# A nanobody against the strands of a Robiginitalea adenyltransferase

The target is a protein from Robiginitalea annotated as nicotinic acid mononucleotide adenyltransferase. The site lies mostly on its β-strands, where aromatic and aliphatic side chains sit among polar groups, and extends onto adjoining loops. The binder is a nanobody (VHH).

Target sequence: MKRLILILLIVPGLMLAQQKRDAKLLEDENLIQAVYYHPNGEISQVGTFNLQGQLHGDWISYSENGEKLSMGSYLNGEKDGKWFFWDKGILREVDYEKNLIASVQEWKEGTRLAVNR

Starting nanobody: QVQLQESGGGLVQPGGSLRLSCAASGDIDAAIFTGWYRQAPGHQRELVAVKLDDDLELYTESVKGRFTISRDNARKMVYLQMNSLKPEDTAVYYCNAVTIVFEPFGPTSYSYWGQGTQVTVSS

Folding the sequences together gives this model.
């Protein structure tokens, strides 16, 4: 008596598409520009790497609705200089020195709220 | 977390070939960059080749046309095929991988290195 063997079919669509990303070499600057996307296809993160694969240069992140969430620069993998973070109507300005917070300032509707050093 | 182990180094005559292998453990598939660096005695570690995902390969000028970086995700391997070897290619070769965590407040990168494998090119 032969037994019926149930063959499990693998549907190609169940191997979900990997998160889309675009990259190109900026030859004059020795930087690699990269763009990453939300599942809805809107830009999630855009920025640059140095040729060693470290975060380097300006980076911007966006919500699924295209609103900025963060903006600032990296120097050889470390946050450096002035950064902006937007969260629930509050703008947070942060000054970094080699990933360390040097100062913080917050604003709501154009009004200064607090200064944190 | 990624751990890297190089192999395939050795002594070879000028004009010869070697293939370096880098075995990865952990989630190498999350690595955005994979690469090879080298360091000769008395010199700083320098870039040899880097690969961004499957799209972009970059080589230092002195190895263009002679070296090829490749990646086998199924076997969790990174390779460097080295052809037409020259005495100035003598160095310890290191495998590198960079992973990136994307957060609303900007990405964070993590860099992982192997222990190195010696390549010596001499007559």
């Amino acid at each position: 008596m032969k037994r019926l063997i149930l063959i499990l079919l693998i549907v190609p669509g169940l191997m979900l598409a990997q998160q889309k990303r675009d990259a190109k070499l900026l030859e004059d600057e020795n930087l690699i520009q990269a763009v990453y996307y939300h599942p809805n296809g809107e830009i999630s993160q855009v920025g640059t790497f140095n040729l060693q694969g470290q975060l380097h240069g300006d980076w911007i992140s966006y919500s699924e609705n295209g609103e900025k969430l963060s903006m600032g620069s990296y120097l050889n993998g470390e946050k450096d200089g002035k950064w902006f973070f937007w969260d629930k109507g509050i703008l947070r300005e942060v000054d970094y020195e080699k990933n360390l917070i040097a100062s913080v300032q917050e604003w709501k509707e154009g009004t200064r709220l607090a200064v944190n050093r | 977390q990624v751990q890297l182990q190089e192999s395939g180094g050795g002594l070879v005559q000028p004009g010869g070939s070697l293939r370096l292998s880098c075995a990865a453990s952990g989630d190498i598939d999350a690595a955005i960059f994979t690469g090879w660096y080298r360091q000769a005695p008395g010199h700083q570690r320098e870039l040899v080749a880097v690969k961004l995902d499957d799209d972009l390969e970059l080589y230092t000028e002195s190895v263009k046309g002679r070296f090829t970086i490749s990646r086998d995700n199924a076997r969790k391997m990174v390779y460097l095929q080295m052809n037409s070897l020259k005495p100035e290619d003598t160095a310890v070769y290191y495998c590198n991988a960079v992973t990136i965590v994307f957060e609303p407040f900007g990405p964070t990168s993590y860099s992982y290195w192997g222990q190195g494998t010696q390549v010596t090119v001499s007559s």

Numbering is sequential along each chain and follows no antibody scheme. At the start, the binder's CDR1 and CDR2 loops cover target R21, A23, L25, I32 and F49, while CDR3 runs past target Y36 and Q45 to F85 and returns over L55. All structures and binding changes described here are a computational model's predictions, not experimental observations. Each candidate is made from the current lead, the best design so far.

## The aromatic patch and the CDR3 tip

Carrying F102L in CDR3, the binder is predicted to bind better than the starting design. Leucine rests against target Y36 and Q45, as phenylalanine does. Elsewhere, binder I32 gains a backbone hydrogen bond to target R21 and contact with target F49, and framework Y37 bonds to the backbone of target L51, although CDR2 sheds some packing. The smaller side chain may let the nanobody settle differently. This candidate becomes the current lead.

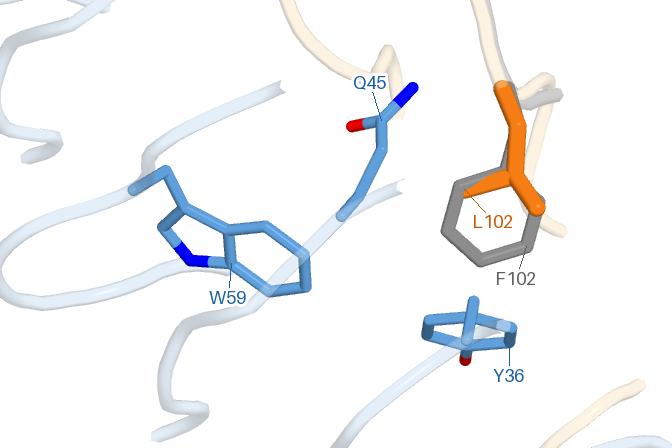
F102L beside target Y36, Q45 and W59, with the old side chain gray, the new one orange and target residues blue. Here and below, any dashes link polar atoms that lie close in one sampled model; a bond that most other predictions lack is treated as absent in the text.

With I32L in place in CDR1, the binder is expected to underperform the current lead. Leucine keeps contact with target F49 but loses both the packing and the backbone hydrogen bond at target R21, and binder Y37 lets go of target L51 and Q52. Isoleucine's branching near the backbone may help position this loop. The mutation is dropped.

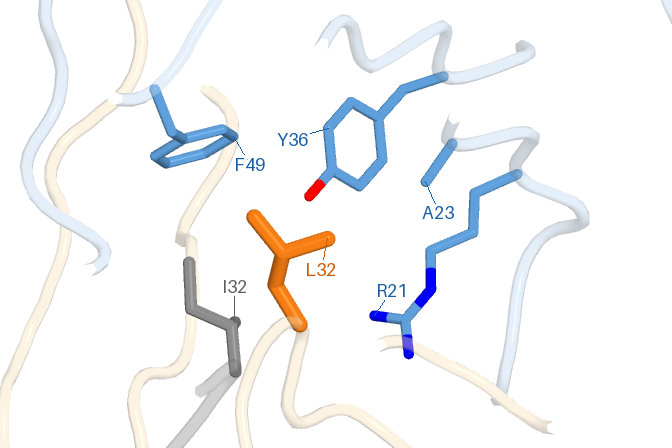
I32L among target R21, A23, Y36 and F49.

In the candidate combining I32L with the CDR3 mutations I100F and F105I, predicted recognition of the target is poorer. Binder F100 adds target L55 to its contact with F49, and I105 preserves the contacts with target K79 and F85. Binder L32 again lacks the hydrogen bond to target R21, a plausible contributor, though the three effects cannot be separated.

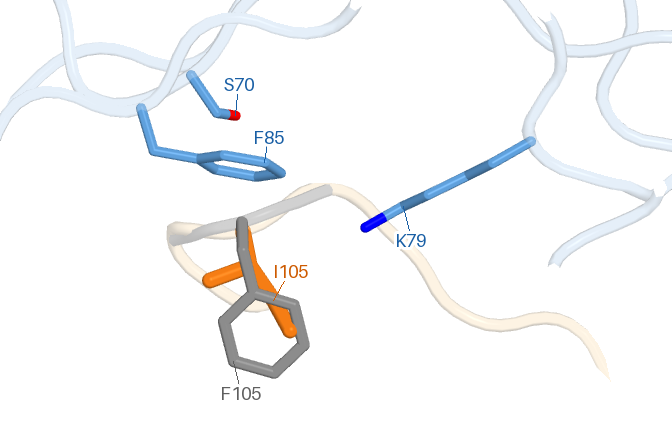
F105I beside target S70, K79 and F85.

Carrying N96V, V98A and F105W in CDR3, the binder is predicted to bind much like the current lead, which stays. Binder position 96 gives up only a glancing contact with target Q52, and alanine still meets target G53. Tryptophan lies on target F85 and keeps the backbone bond to K79, so its larger ring finds no new partner. Binder P104 loses its bond to target S61.

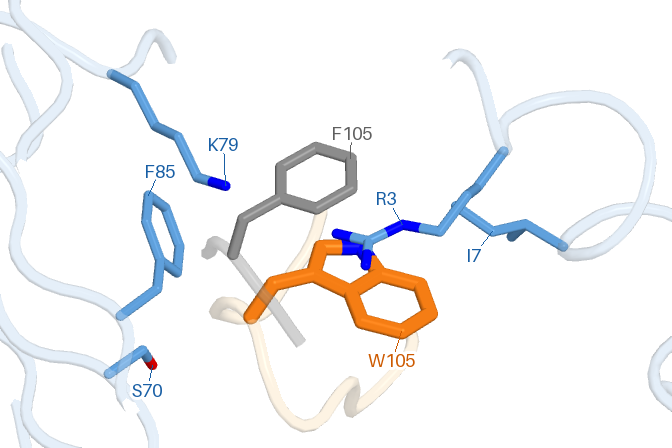
F105W with target residues including S70, K79 and F85.

## CDR1 and the CDR3 turn

With F33Y, L58M and P107V in place, one in each CDR, the binder falls far below the current lead in computed binding. Tyrosine bonds to the backbone of target L51 but leaves F49, methionine trades target I32 for L51, and valine loses proline's packing against target Y74. CDR3 also forfeits backbone bonds to target S70 and K79 while gaining one to Q45. The cost may be spread over several loops.

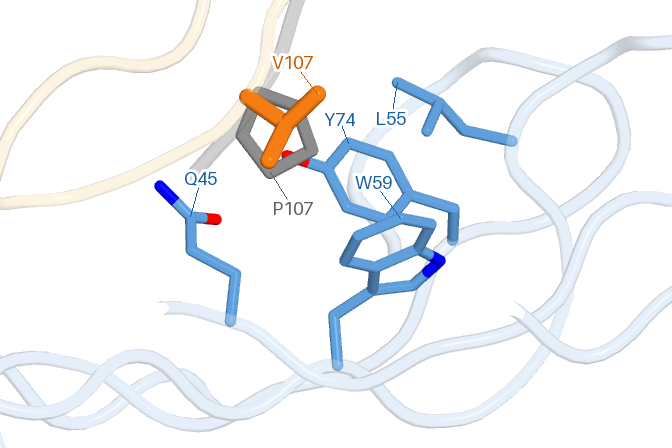
P107V among target Q45, L55, W59 and Y74.

In the F33Y, L56Y and G106R candidate, modelled recognition is far poorer. No reliable arrangement of the complex emerges, so the new contacts are unknown. In the current lead, F33 covers target I32, F49 and G53, L56 meets target A23, and G106 skims target Q45, S70, Y74 and W83. All three replacements add bulk and polarity, but crowding remains a conjecture.

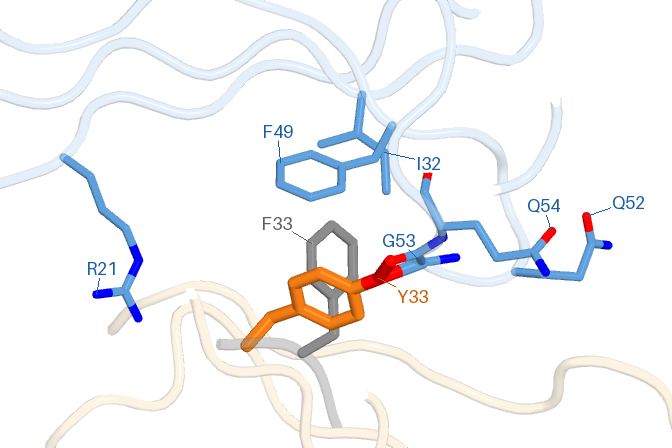
F33Y with target residues including I32, F49, Q52 and G53.

Carrying G106T alone, the binder is predicted to bind worse than the current lead. Where glycine only grazes the surface, threonine presses against target K79, W83 and F85. The neighbouring backbone rearranges: binder P104 loses its bond to target S70, and F105 bonds to target S61 and S70 instead of K79. In this version of the loop, the added packing apparently does not repay the adjustment.

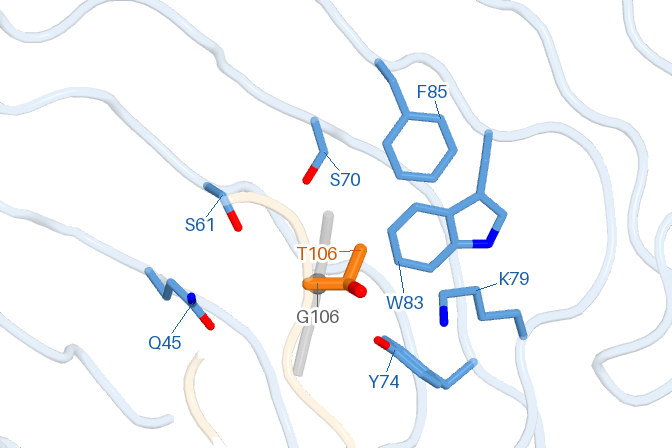
G106T with target residues including S61, S70, K79, W83 and F85.

With N96P, P107N and S109D in place in CDR3, the binder is expected to underperform the current lead by a wide margin. Its placement is too uncertain to assign contacts. In the current lead, P107 sits on target L55, W59 and Y74, and S109 also meets L55. An amide and a carboxylate may suit that hydrophobic patch poorly, while proline at binder position 96 could distort the base of the loop.

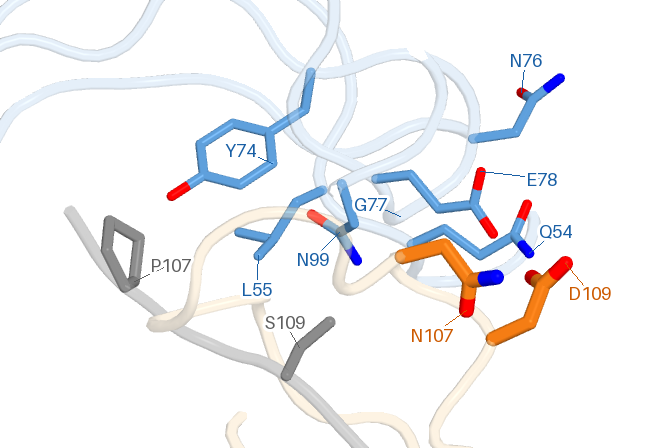
P107N and S109D laid onto the earlier design's pose, near target L55, Y74 and E78.

In the candidate with F33I, D53E and the reversion L102F, predicted recognition is poorer. Glutamate in CDR2 turns a marginal contact with target R21 into a salt bridge, but binder I32 loses its backbone bond to that arginine. Binder I33 no longer reaches target I32. Restoring F102 also undoes the earlier favorable mutation, which may explain part of the decline.

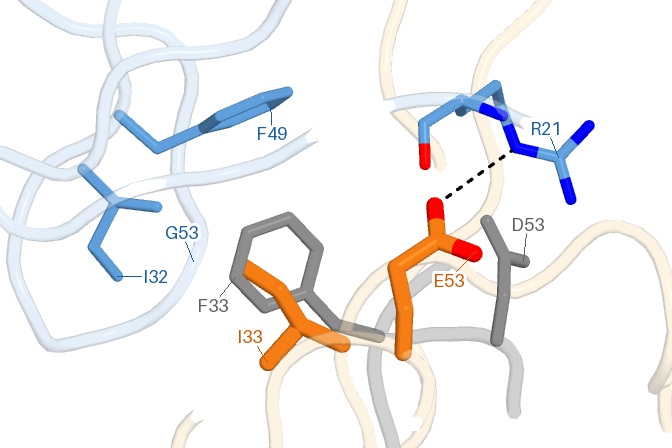
F33I and D53E beside target R21, I32, F49 and G53.

## The CDR2 edge and the CDR3 backbone

Carrying L58V, V98H and G106H, the binder is computed to bind about as well as the current lead. Binder V58 exchanges target I32 for L51, H98 bonds to the backbone of target Q52 and G53, and H106 leans on target K79 and W83. Meanwhile, binder F105 loses its bond to target K79 and P107 its packing against target Y74. Gains and losses seem to cancel, and the mutations are not kept.

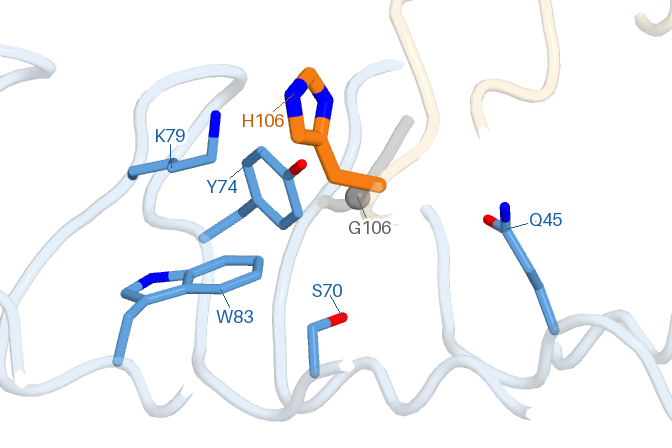
G106H among target Q45, S70, Y74, K79 and W83.

With I100F and L102T in place, the binder is predicted to fall far short of the current lead. Phenylalanine spreads beyond target F49 to Y36, Q45, L55 and W59, while threonine replaces leucine's packing with a hydrogen bond to target Q45. Binder E103 and P104 lose their backbone bonds to target Q45, S61 and S70. The extra side-chain contact may come at the price of displacing the loop.

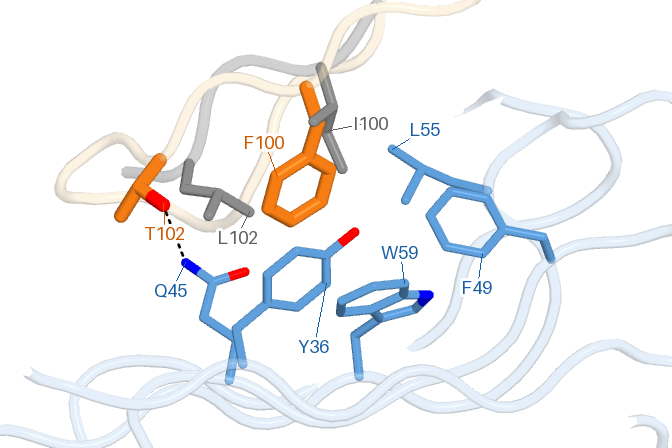
I100F and L102T against target Y36, Q45, F49, L55 and W59.

In the L58H and S109T candidate, modelled recognition is better. Histidine in CDR2 lies against target L51, whereas leucine touches target L25 and I32. Threonine keeps serine's contact with target L55 and brings a methyl group that may suit this nonpolar neighbour. Binder Y37 loses its hydrogen bond and V98 its packing, so the contacts do not clearly explain the gain. Both mutations pass into the current lead.

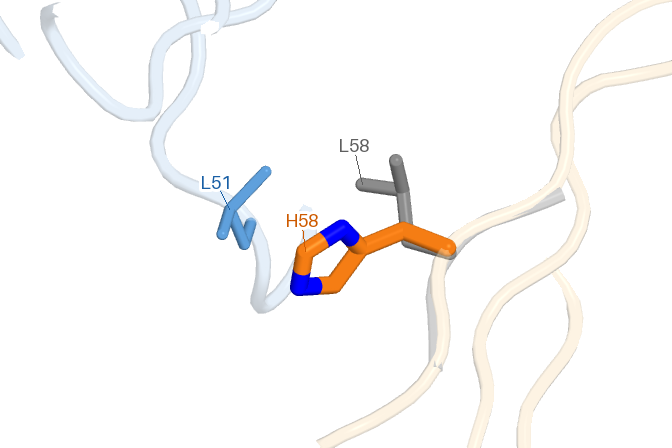
L58H beside target L51, with the old binder laid onto the new pose.

Carrying L52I, P104R and P107A, the binder is predicted to bind better than the current lead. Binder residue 52, in CDR2, moves from target R21 and A23 to I32. Arginine retains contact with target L69 and makes a backbone bond to S61, while binder F105 takes over the bond to target S70. Alanine keeps only target L55 among proline's partners. Removing both prolines may free CDR3 to fit the strands, though no mutation is tested alone. All three are carried forward.

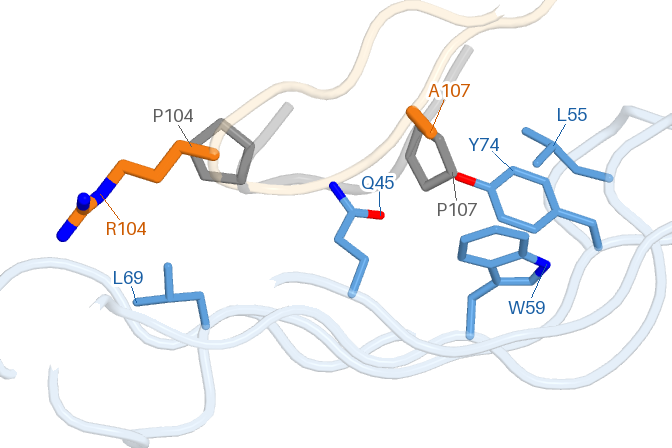
P104R and P107A with target Q45, L55, W59, L69 and Y74.

## Hydrophobic contacts across the strands

With L56I, I100V and F105G in place, the binder roughly matches the current lead in predicted binding. Isoleucine keeps target A23 and K24, and valine holds target F49 while releasing Y36. Glycine gives up the ring's packing against target L69, F85 and D87, but the loop gains backbone bonds to target K79 and S70, which may compensate. The current lead is unchanged.

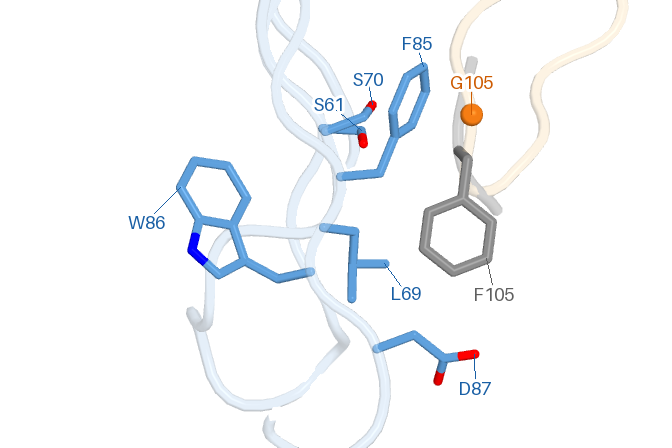
F105G near target S61, L69, S70, F85, W86 and D87.

In the I32Q, F33L and I52V candidate, computed recognition is essentially intact. Both CDR1 residues leave target F49, and leucine also loses G53. Glutamine, however, stays against target R21 and adds a hydrogen bond to Y36, perhaps offsetting those losses. Binder L33 and V52 both still touch target I32. These mutations are not retained.

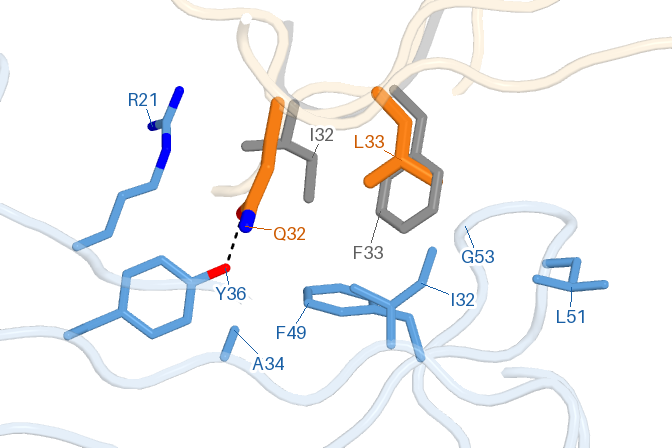
F33L and I32Q with target residues including R21, I32, Y36 and F49.

Carrying I52L, L102K and F105Y, the binder is expected to bind worse than the current lead. Leucine shifts from target I32 back to A23. Lysine still meets target Y36, and tyrosine preserves the ring's contacts while adding a hydrogen bond to target D87. Partly burying lysine's charge, or losing the CDR2 contact with target I32, could outweigh that bond.

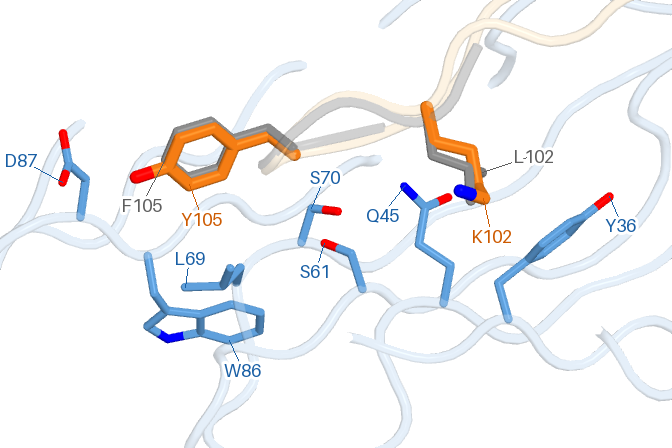
F105Y and L102K with target residues including Y36, L69, S70 and D87.

With I100W and F105W in place, the binder is predicted to underperform the current lead severely. Binder W100 reaches additionally to target L55 and W59, and R104 gains a salt bridge with target D87. Yet W105 loses target L69 and the backbone bond to S70, L102 leaves target Y36, and E103 loses its backbone bond to target Q45. Since F105W appears earlier in a neutral combination, bulk at position 100 is the likelier cause.

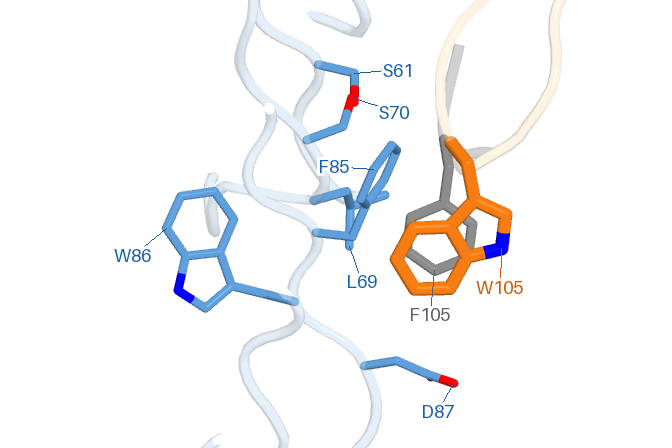
F105W near target S61, L69, S70, F85, W86 and D87.

In the A30D, I100V and G106T candidate, predicted recognition is better. Binder position 30, previously without a lasting contact, joins A31 in backbone hydrogen bonding to target R21, whose positive charge may also favor aspartate. Valine keeps target F49 and releases Y36. Threonine retains the backbone bond to target Q45 and adds packing against K79, while binder A107 gains a backbone bond to target Y74. G106T is unfavorable alone in the earlier, proline-containing loop, so either its context matters or its companions outweigh it. All three are kept.

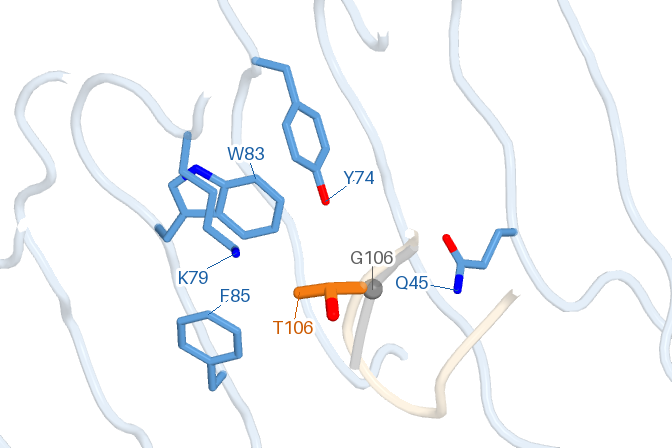
G106T among target Q45, Y74, K79, W83 and F85.

## The whole interface

This last candidate is the best overall and is predicted to bind far better than the starting nanobody, with a confidently modelled interface. It carries A30D, L52I, L58H, I100V, F102L, P104R, G106T, P107A and S109T.

Final nanobody: QVQLQESGGGLVQPGGSLRLSCAASGDIDDAIFTGWYRQAPGHQRELVAVKIDDDLEHYTESVKGRFTISRDNARKMVYLQMNSLKPEDTAVYYCNAVTVVLERFTATTYSYWGQGTQVTVSS

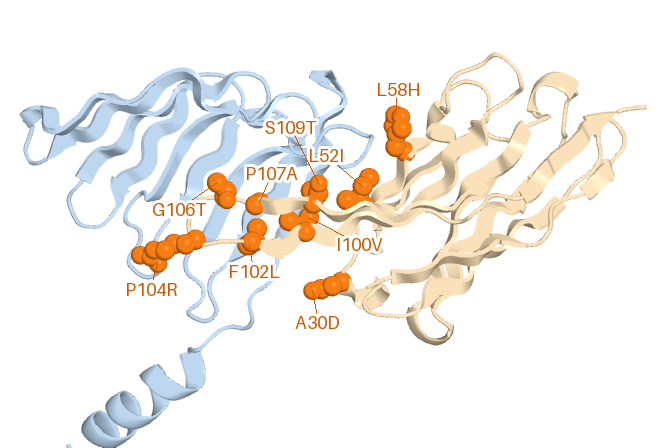
The final complex, with the target pale blue, the binder pale orange and side chains that differ from the start as orange spheres.

The predictions favor a CDR3 whose backbone, from residue 103 to 107, hydrogen-bonds to target Q45, S61, S70 and Y74. Modest side chains flank it: valine or isoleucine at 100 on target F49, leucine at 102 on target Y36, and alanine at 107 and threonine at 109 on target L55. Binder R104 lies on target L69 and pairs with E64, while position 105 can accept very different sizes in some combinations.

On the other side, the favored binder holds target R21 through the CDR1 backbone and a salt bridge from D53. Its I32 and F33 cover target F49, its I52 meets target I32, and its H58 meets target L51. Most of these preferences come from grouped mutations and are best read as a compatible set.

The predictions disfavor leucine at binder position 32, and combinations that put a large aromatic at 100, a polar or charged residue at 102, tyrosine at 33, or strongly polar groups over target L55. Above all, they favor side chains that leave the CDR3 backbone seated on the target over larger ones that merely touch more of it.